# Nanobody recognition of Treponema ribonuclease VapC

Target, ribonuclease VapC from Treponema: MGTFLMLYLCDTCILIDYLRGKLEAQQKLQQDREQGLGMSSVTYMELMVGALNKREAGIIKKAFSDFEIVEISETISIKAKHLIEKYTKSHGLLIPDALIASTALELGLPLYTTNIKDFRFITDLILA

Starting nanobody (VHH), numbered sequentially along the chain: EVQLVESGGGLVQAGGSLRLSCVASGITALLLFIAWYRQPPGNERDWVATIFSGEPDYADSVKGRFTVSRDNAKNTLYLQMNSLEPEDTATYYCWDVIEQIWGQGTLVTVSS

This is the structural model for those sequences.
């Protein structure tokens, strides 16, 4: 666990809404980012994959350069395996979401997402 | 250093059309992450439309009536507004999502 004070972890959908200029995401992230915000490396990779080209990817990388990118540790990987075993057949939990949720759980951070239904069944996960 | 200038606003009767322009100066990459907003009289600014990664997205209230487009050679974003309603009356702004900069706005008034 790092020494950073992160207020919450941002799911991919939130950062995409921010980049689209959606009012709610814009207001919340601008209000909170000085307190320290983070994203999983899974979210970072999803943003890079979703970018149209290298120029766009570079702009996105710079736009979130003040966000902490949390790597997938061994313990996060193990938690994600357990979440998949528990929830993939009952709730359709997908691998990216399991890794993102496991990151939030490992750090004891709330997860900020608009996809509440994809996460709310996960025990002990706090949604921001 | 970055400047956004909106134009094309005016008075139009309900059912009419207007095309707004947003000209960006400075950094051409800004055309990729510029959103259209509007502020109705006495209300807060609301998101209207964005082109993001070449894909347009619209608020529900304007879908099917408004079209956002981009002309990179002119560093200009357009908002084509058709079938205007009195509820569309507002000052329309460009918002640079990356630099967090607003344009000065252009007033659209739709009369019944």
């Amino acid at each position: 666990m790092g020494t950073f004070l992160m207020l919450y972890l941002c799911d991919t959908c939130i950062l995409i809404d921010y980049l689209r200029g959606k009012l709610e995401a814009q207001q919340k992230l601008q209000q909170d980012r000085e307190q320290g915000l983070g994203m999983s490396s899974v979210t970072y990779m999803e943003l890079m994959v979703g970018a149209l080209n290298k120029r766009e990817a570079g702009i996105i990388k710079k736009a979130f350069s003040d966000f902490e990118i949390v790597e997938i540790s061994e313990t996060i990987s193990i938690k994600a395996k357990h979440l998949i075993e528990k929830y993939t057949k009952s709730h359709g939990l997908l691998i990216p979401d399991a890794l993102i949720a496991s990151t939030a759980l490992e750090l004891g951070l709330p997860l900020y997402t608009t996809n509440i239904k994809d996460f709310r069944f996960i025990t002990d996960l706090i949604l921001a | 250093e970055v400047q956004l200038v909106e134009s094309g606003g005016g008075l139009v009767q309900a059912g009419g059309s207007l095309r707004l322009s947003c000209v960006a100066s400075g950094i051409t990459a800004l055309l990729l992450f510029i959103a259209w907003y509007r502020q109705p009289p006495g209300n807060e600014r609301d998101w209207v439309a964005t082109i993001f990664s070449g894909e347009p997205d619209y608020a529900d209230s304007v879908k099917g009536r408004f079209t956002v487009s981009r002309d990179n050679a002119k560093n200009t974003l357009y908002l084509q507004m058709n079938s205007l309603e009195p509820e569309d009356t507002a000052t329309y702004y460009c918002w640079d999502v990356i630099e967090q900069i607003w344009g000065q706005g252009t007033l659209v008034t739709v009369s019944s």

All structures and outcomes described here were computed, and no affinity was measured.

## 1. V97N

After V97N, the predicted affinity for the target was far lower than that of the starting nanobody, the first reference. V97, in the binder's CDR3, had packed against target Y18 and L19, whereas the asparagine design could not be placed reliably on the target. Replacing a compact, β-branched hydrophobic group with an amide probably fitted this nonpolar patch poorly. Valine was kept.

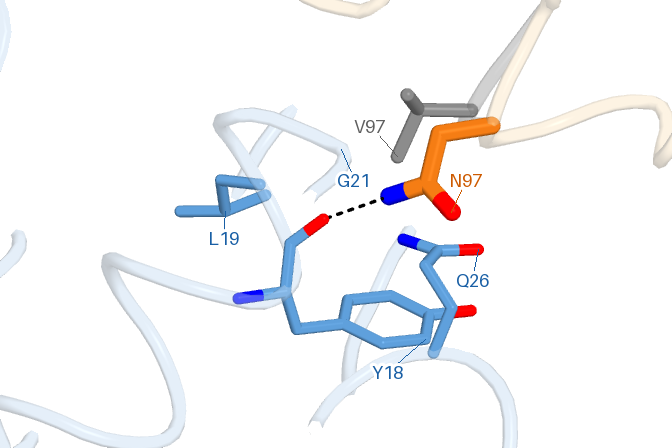
V97N near target Y18, L19, G21 and Q26, with the old side chain in gray, the new one in orange and target residues in blue. Only one of the repeated predictions is pictured each time, with dashes for its possible hydrogen bonds; the text counts only contacts that most of the models share.

## 2. T50D

As a variant of the reference, T50D was predicted to be a much weaker binder. T50, in CDR2, had rested against target R20 and hydrogen-bonded to its backbone. With aspartate, no dependable binding arrangement emerged. An acid beside an arginine can look attractive, but aspartate lacks both the methyl group and the hydrogen-bond donor of threonine, and its charge may have been costly to bury. The change was dropped.

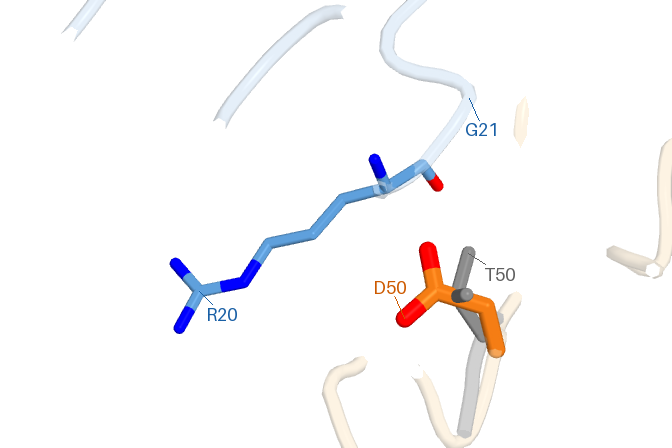
T50D laid onto the earlier design's pose, beside target R20 and G21.

## 3. L30N

The complex between the target and the L30N design was predicted to hold together more tightly than the reference. L30, in CDR1, had made no lasting contact, and asparagine only grazed target R55. Elsewhere, binder W95 gained a hydrogen bond to target Q26. A polar residue may have suited this peripheral position or let the binder settle differently, though the local contacts explained little. L30N became the reference.

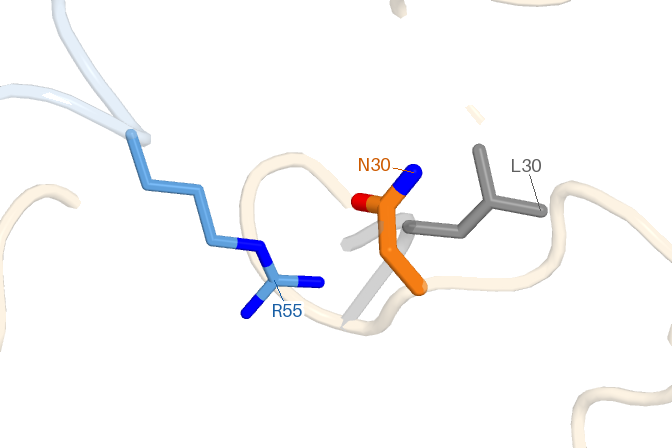
L30N and target R55.

## 4. F52D

Scoring of F52D placed its predicted binding far below the reference. The ring of F52, in CDR2, had lain against target L19 and R20, and the aspartate design had no well-defined position on the target. A phenyl ring can cover both a leucine and the long side chain of an arginine. A short carboxylate presumably could not replace that surface, even with a positive charge nearby. Phenylalanine stayed.

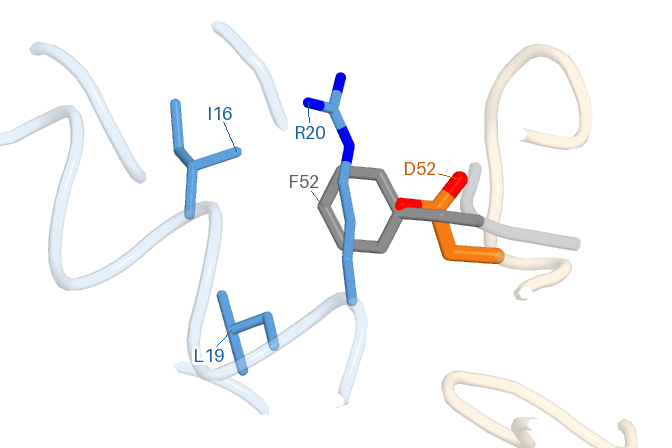
F52D superimposed on the earlier design's pose, with target I16, L19 and R20.

## 5. A35Q

According to the structural model, A35Q sharply decreased binding. A35, at the end of CDR1, had only brushed target R20 and G21, yet glutamine left the model without a trustworthy complex. The likely cause was crowding, since a residue that makes little contact may still occupy a space too small for anything longer. Alanine was retained.

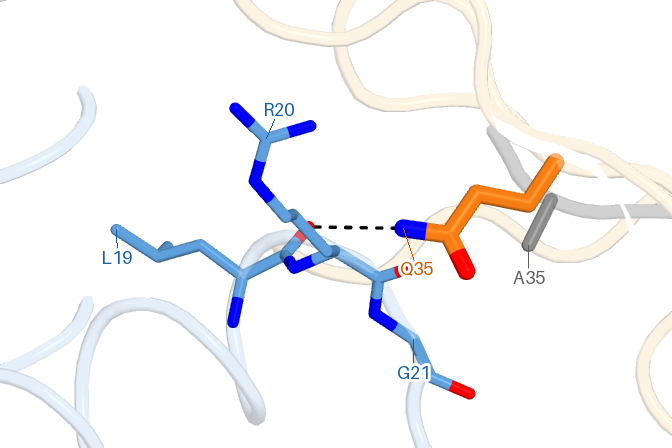
A35Q next to target L19, R20 and G21.

## 6. V97L

After V97L, the computed affinity was again far below the reference. The packing of binder V97 on target Y18 and L19 gave way to an uncertain binding mode. Leucine is hydrophobic like valine, but it is longer and branches one carbon farther out. Together with V97N, this suggested that the site selected for size and shape more than for hydrophobicity alone. The reference was unchanged.

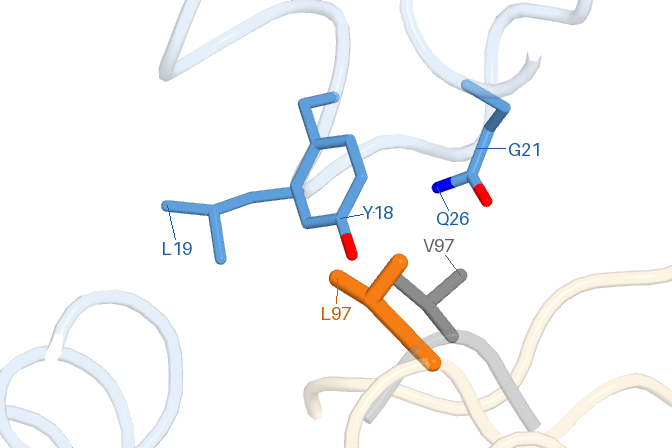
V97L with target Y18, L19, G21 and Q26.

## 7. S53N/D57G/W95F

As a variant of the reference, S53N/D57G/W95F was expected to be a weaker binder. In CDR2, S53 had hydrogen-bonded to target E56, while asparagine instead bonded to the backbone of target G50 and packed on target L52. D57G removed a salt bridge to target K22. In CDR3, W95 had both packed on and hydrogen-bonded to target Q26, which phenylalanine, lacking the indole NH, scarcely reached.

Binder Y37 also lost its bond to the backbone of target L23. Binder W47, F52 and I98 gained packing on target G21, I16 and A63, respectively, but this apparently did not offset the lost polar interactions. No single change could be held responsible, and none was kept.

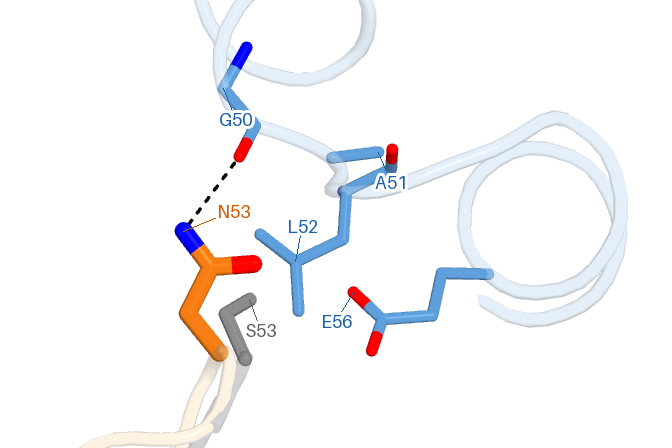
S53N among target G50, A51, L52 and E56.

## 8. L32F/D57Y/V97G

The complex with the L32F/D57Y/V97G design was predicted to be far looser than the reference, and its geometry was uncertain. Binder L32, in CDR1, had lightly touched target R55 and I59, D57 had paired with target K22, and V97 had packed on target Y18 and L19. The design added bulk at the first site, removed the charge at the second and deleted the side chain at the third. Any of these could have contributed, and all were discarded.

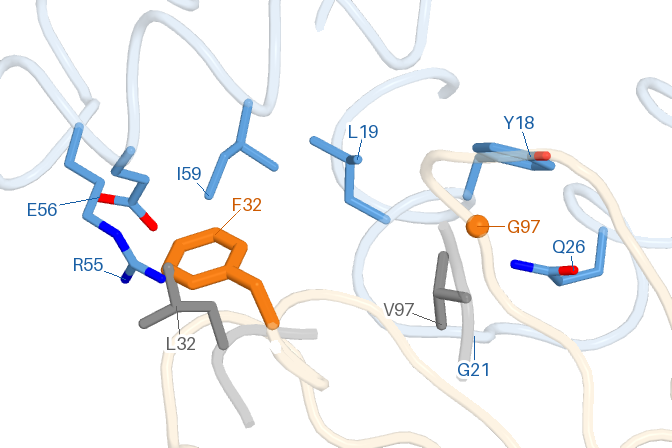
V97G and L32F, with target Y18, L19, G21, Q26, R55, E56 and I59.

## 9. L32W/F33R/Q100H

Scoring of L32W/F33R/Q100H put its expected binding well beneath the reference, with no convincing placement on the target. Binder F33, in CDR1, had packed against target L19, E56, I59 and I60. Q100, in CDR3, had hydrogen-bonded to target Y18, Q26 and Q30. Arginine brought charge into a mostly hydrophobic patch, histidine may have been unable to reproduce the bonds of a flexible glutamine, and tryptophan enlarged the marginal contact at binder position 32. These possible costs could not be separated, and the reference stood.

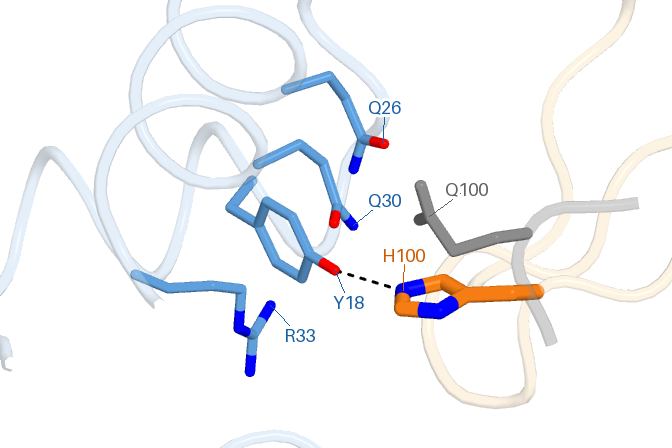
Q100H near target Y18, Q26, Q30 and R33.

## 10. L32G/S53G/V97T

According to the structural model, L32G/S53G/V97T increased binding. Binder G32 just touched target E56, in place of leucine's faint contacts with R55 and I59. Binder G53 gave up serine's hydrogen bond to E56 and lay lightly against target G50, L52 and E56. T97 no longer packed on target Y18, but it kept L19, added G21 and hydrogen-bonded to the L19 backbone, while its own backbone bonded to target Q26.

Binder N30 and F52 gained packing on target I59 and I60, respectively, and binder T50 lost its bond to the R20 backbone. Threonine preserves valine's shape while adding a hydroxyl, and the two glycines may have allowed a closer approach. The gain belonged to the combination, which became the reference.

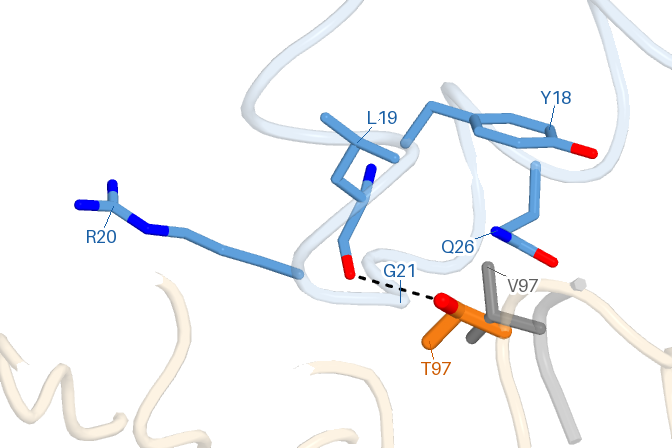
V97T beside target Y18, L19, R20, G21 and Q26.

## 11. G32E/T97W/I98V

After G32E/T97W/I98V, the predicted affinity fell steeply, and the model found no reliable complex. Binder G32 had sat beside target E56, where a glutamate risked charge repulsion. T97 had fitted against target L19 and G21, where tryptophan was probably too large. I98, in CDR3, had packed on target I59 and A63, which the shorter valine might reach less well. The individual effects remained unknown, and the design was set aside.

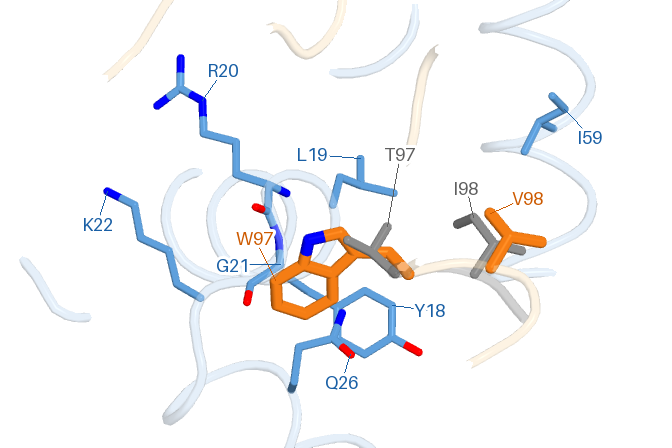
T97W and I98V laid onto the earlier design's pose, with target Y18, L19, R20, G21, K22, Q26 and I59.

## 12. N30H/D57N/T97P

As a variant of the reference, N30H/D57N/T97P was a far weaker binder in the prediction. Binder H30 packed on target I59 as asparagine had. D57 had by then formed salt bridges with both target R20 and K22, whereas neutral N57 held no stable contact. P97 preserved the packing on target G21 and the backbone bond to Q26, but lost both the packing and the hydrogen bond at target L19.

Binder Y37 and W102 gained packing on target L23, and W95 on G21. The lost charge pairs and L19 contacts plausibly outweighed these additions, although no change was isolated. None was carried forward.

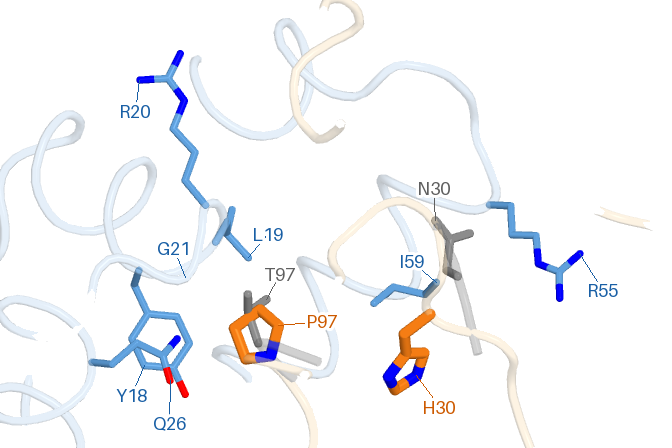
T97P and N30H, with target Y18, L19, R20, G21, Q26, R55 and I59.

## 13. G53N

The complex with the G53N design was modelled as much less tight than the reference. Binder G53 had skimmed target G50, L52 and E56. Asparagine formed a hydrogen bond to the target G50 backbone, as in design 7, but neighboring binder F52 lost its packing on target I60. The larger residue may have displaced CDR2, buying a polar contact at the expense of hydrophobic fit. Glycine was kept.

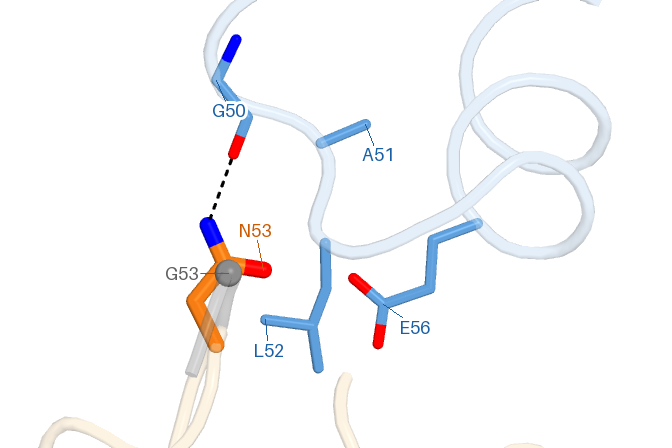
G53N facing target G50, A51, L52 and E56.

## 14. N30L/F33Y/T97V

Scoring of N30L/F33Y/T97V left its predicted binding far under the reference. Binder L30 still packed on target I59. Y33 hydrogen-bonded to target E56 and packed on L19 and E56, but lost phenylalanine's contacts with I59 and I60. V97 returned to target Y18 and L19, giving up threonine's G21 contact and both hydrogen bonds.

Binder F52 also lost target I60, while Y37 gained packing on target L23. The tyrosine hydroxyl may have drawn the ring away from the isoleucines, but the two accompanying reversions prevented a firm attribution. The reference remained.

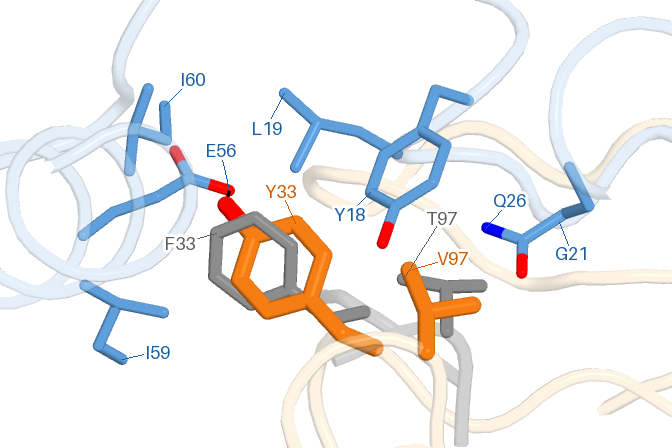
T97V and F33Y, with target Y18, L19, G21, Q26, E56, I59 and I60.

## 15. L31V

According to the structural model, L31V strengthened binding. Neither leucine nor valine at this CDR1 position made a persistent contact with the target, and binder I98 lost its packing on target I59. The contacts therefore did not explain the gain, which may have come from an effect on loop shape. L31V became the reference.

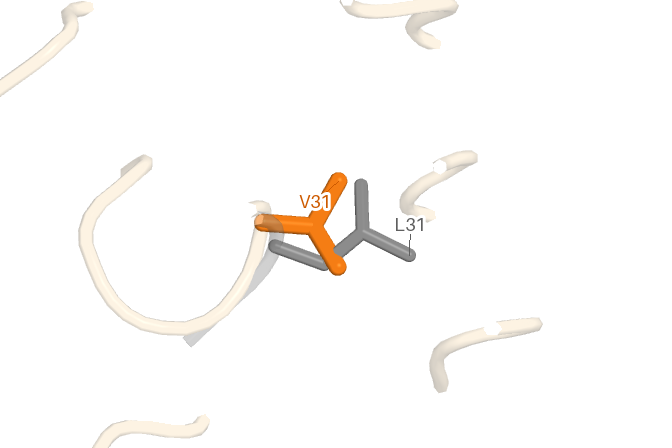
L31V, with no target residue close enough to be drawn.

## 16. F33G

After F33G, the expected affinity was much lower. Binder F33 had spanned target L19, E56, I59 and I60, while glycine made only a glancing contact with I59. Binder F52 also lost its packing on target I16 and R20, and T97 its bond to the L19 backbone.

New hydrogen bonds joined binder T50 to the target R20 backbone and the binder G53 backbone to target E56, and T97 gained packing on target Q26. These did not compensate, suggesting that the ring both filled the hydrophobic patch and positioned the other loops. Phenylalanine was retained.

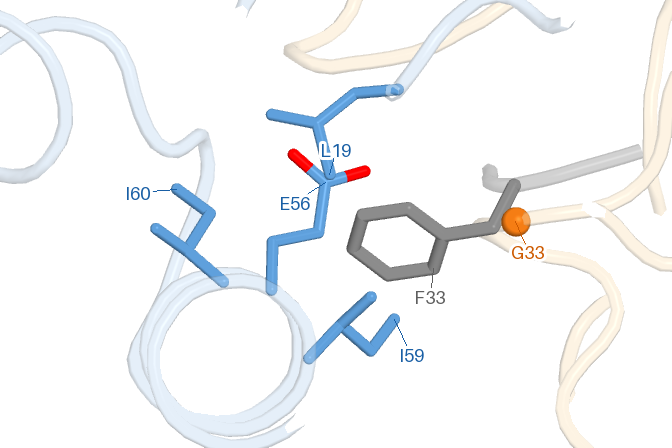
F33G opposite target L19, E56, I59 and I60.

## 17. G32N

As a variant of the reference, G32N was computed to be a weaker binder. Asparagine turned glycine's slight contact with target E56 into a hydrogen bond, but binder framework residue R70 lost its salt bridge to the same glutamate. The backbone bond from binder T97 to target Q26 also disappeared, while binder T50 regained its bond to the R20 backbone and I98 its packing on I59. The new side chain may have competed with a more valuable partner for E56. The change was not adopted.

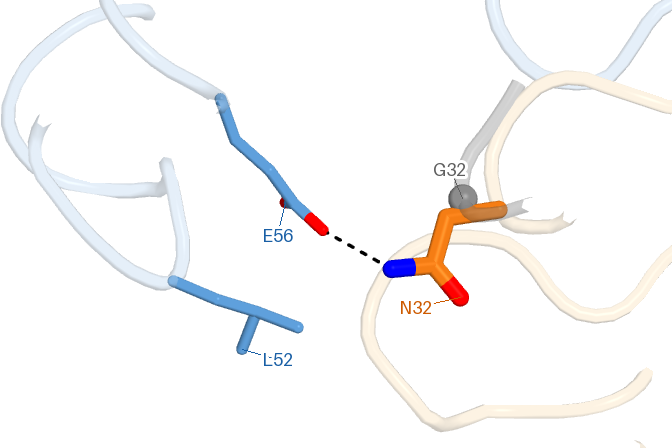
G32N near target L52 and E56.

## 18. F33Y/G53L/D57S

The complex with the F33Y/G53L/D57S design was predicted to be far weaker than the reference, and no credible arrangement was found. Tyrosine added a hydroxyl where binder F33 had packed on target L19, E56, I59 and I60. Leucine added bulk where binder G53 had approached target G50, L52 and E56. Serine removed the charge that paired binder D57 with target R20 and K22. Each resembled a change in an earlier lower-ranked design, but their shares were unresolved, and none was kept.

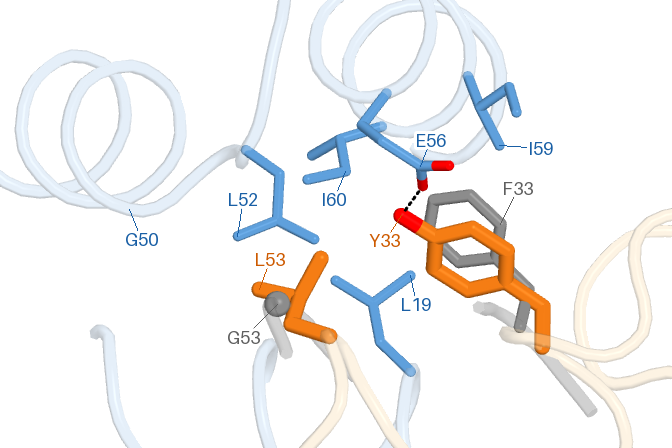
F33Y and G53L, with target L19, G50, L52, E56, I59 and I60.

## What the predictions favored

The best design was that of design 15, carrying L30N/L31V/L32G/S53G/V97T. Its interface was modelled with confidence, and its predicted binding was far better than that of the starting nanobody.

Final sequence: EVQLVESGGGLVQAGGSLRLSCVASGITANVGFIAWYRQPPGNERDWVATIFGGEPDYADSVKGRFTVSRDNAKNTLYLQMNSLEPEDTATYYCWDTIEQIWGQGTLVTVSS

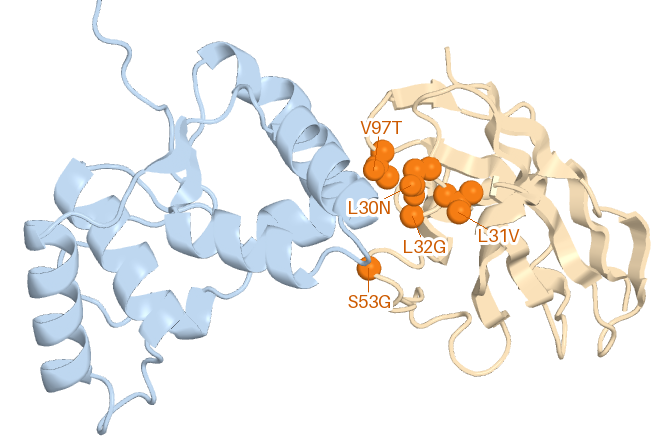
The final complex, with the target in pale blue, the binder in pale orange and the side chains that differ from the start as orange spheres.

The predictions favored phenylalanines at binder positions 33 and 52, which together covered target I16, L19, I59 and I60 and parts of R20 and E56. At binder position 97 they favored a small β-branched residue, and the best design used threonine to bond to the target L19 backbone.

Polar contacts surrounded this core. Binder D57 paired with target R20 and K22, binder R70 with target E56, and binder W95 and Q100 hydrogen-bonded to target Q26. Every design that removed the D57 charge ranked lower, though always with other changes present. Framework Y37 and W47, which were never varied, bonded to the target backbone at R20, G21 and L23.

The models also preferred small residues close to the target: glycine at binder positions 32 and 53, alanine at 35 and threonine at 50. Asparagine at 30 and valine at 31 helped for reasons the contacts left unclear. The predictions argued against removing either phenyl ring, placing aspartate at 50 or 52, enlarging 35 or 97, and adding a hydrogen bond at the cost of existing packing or a salt bridge.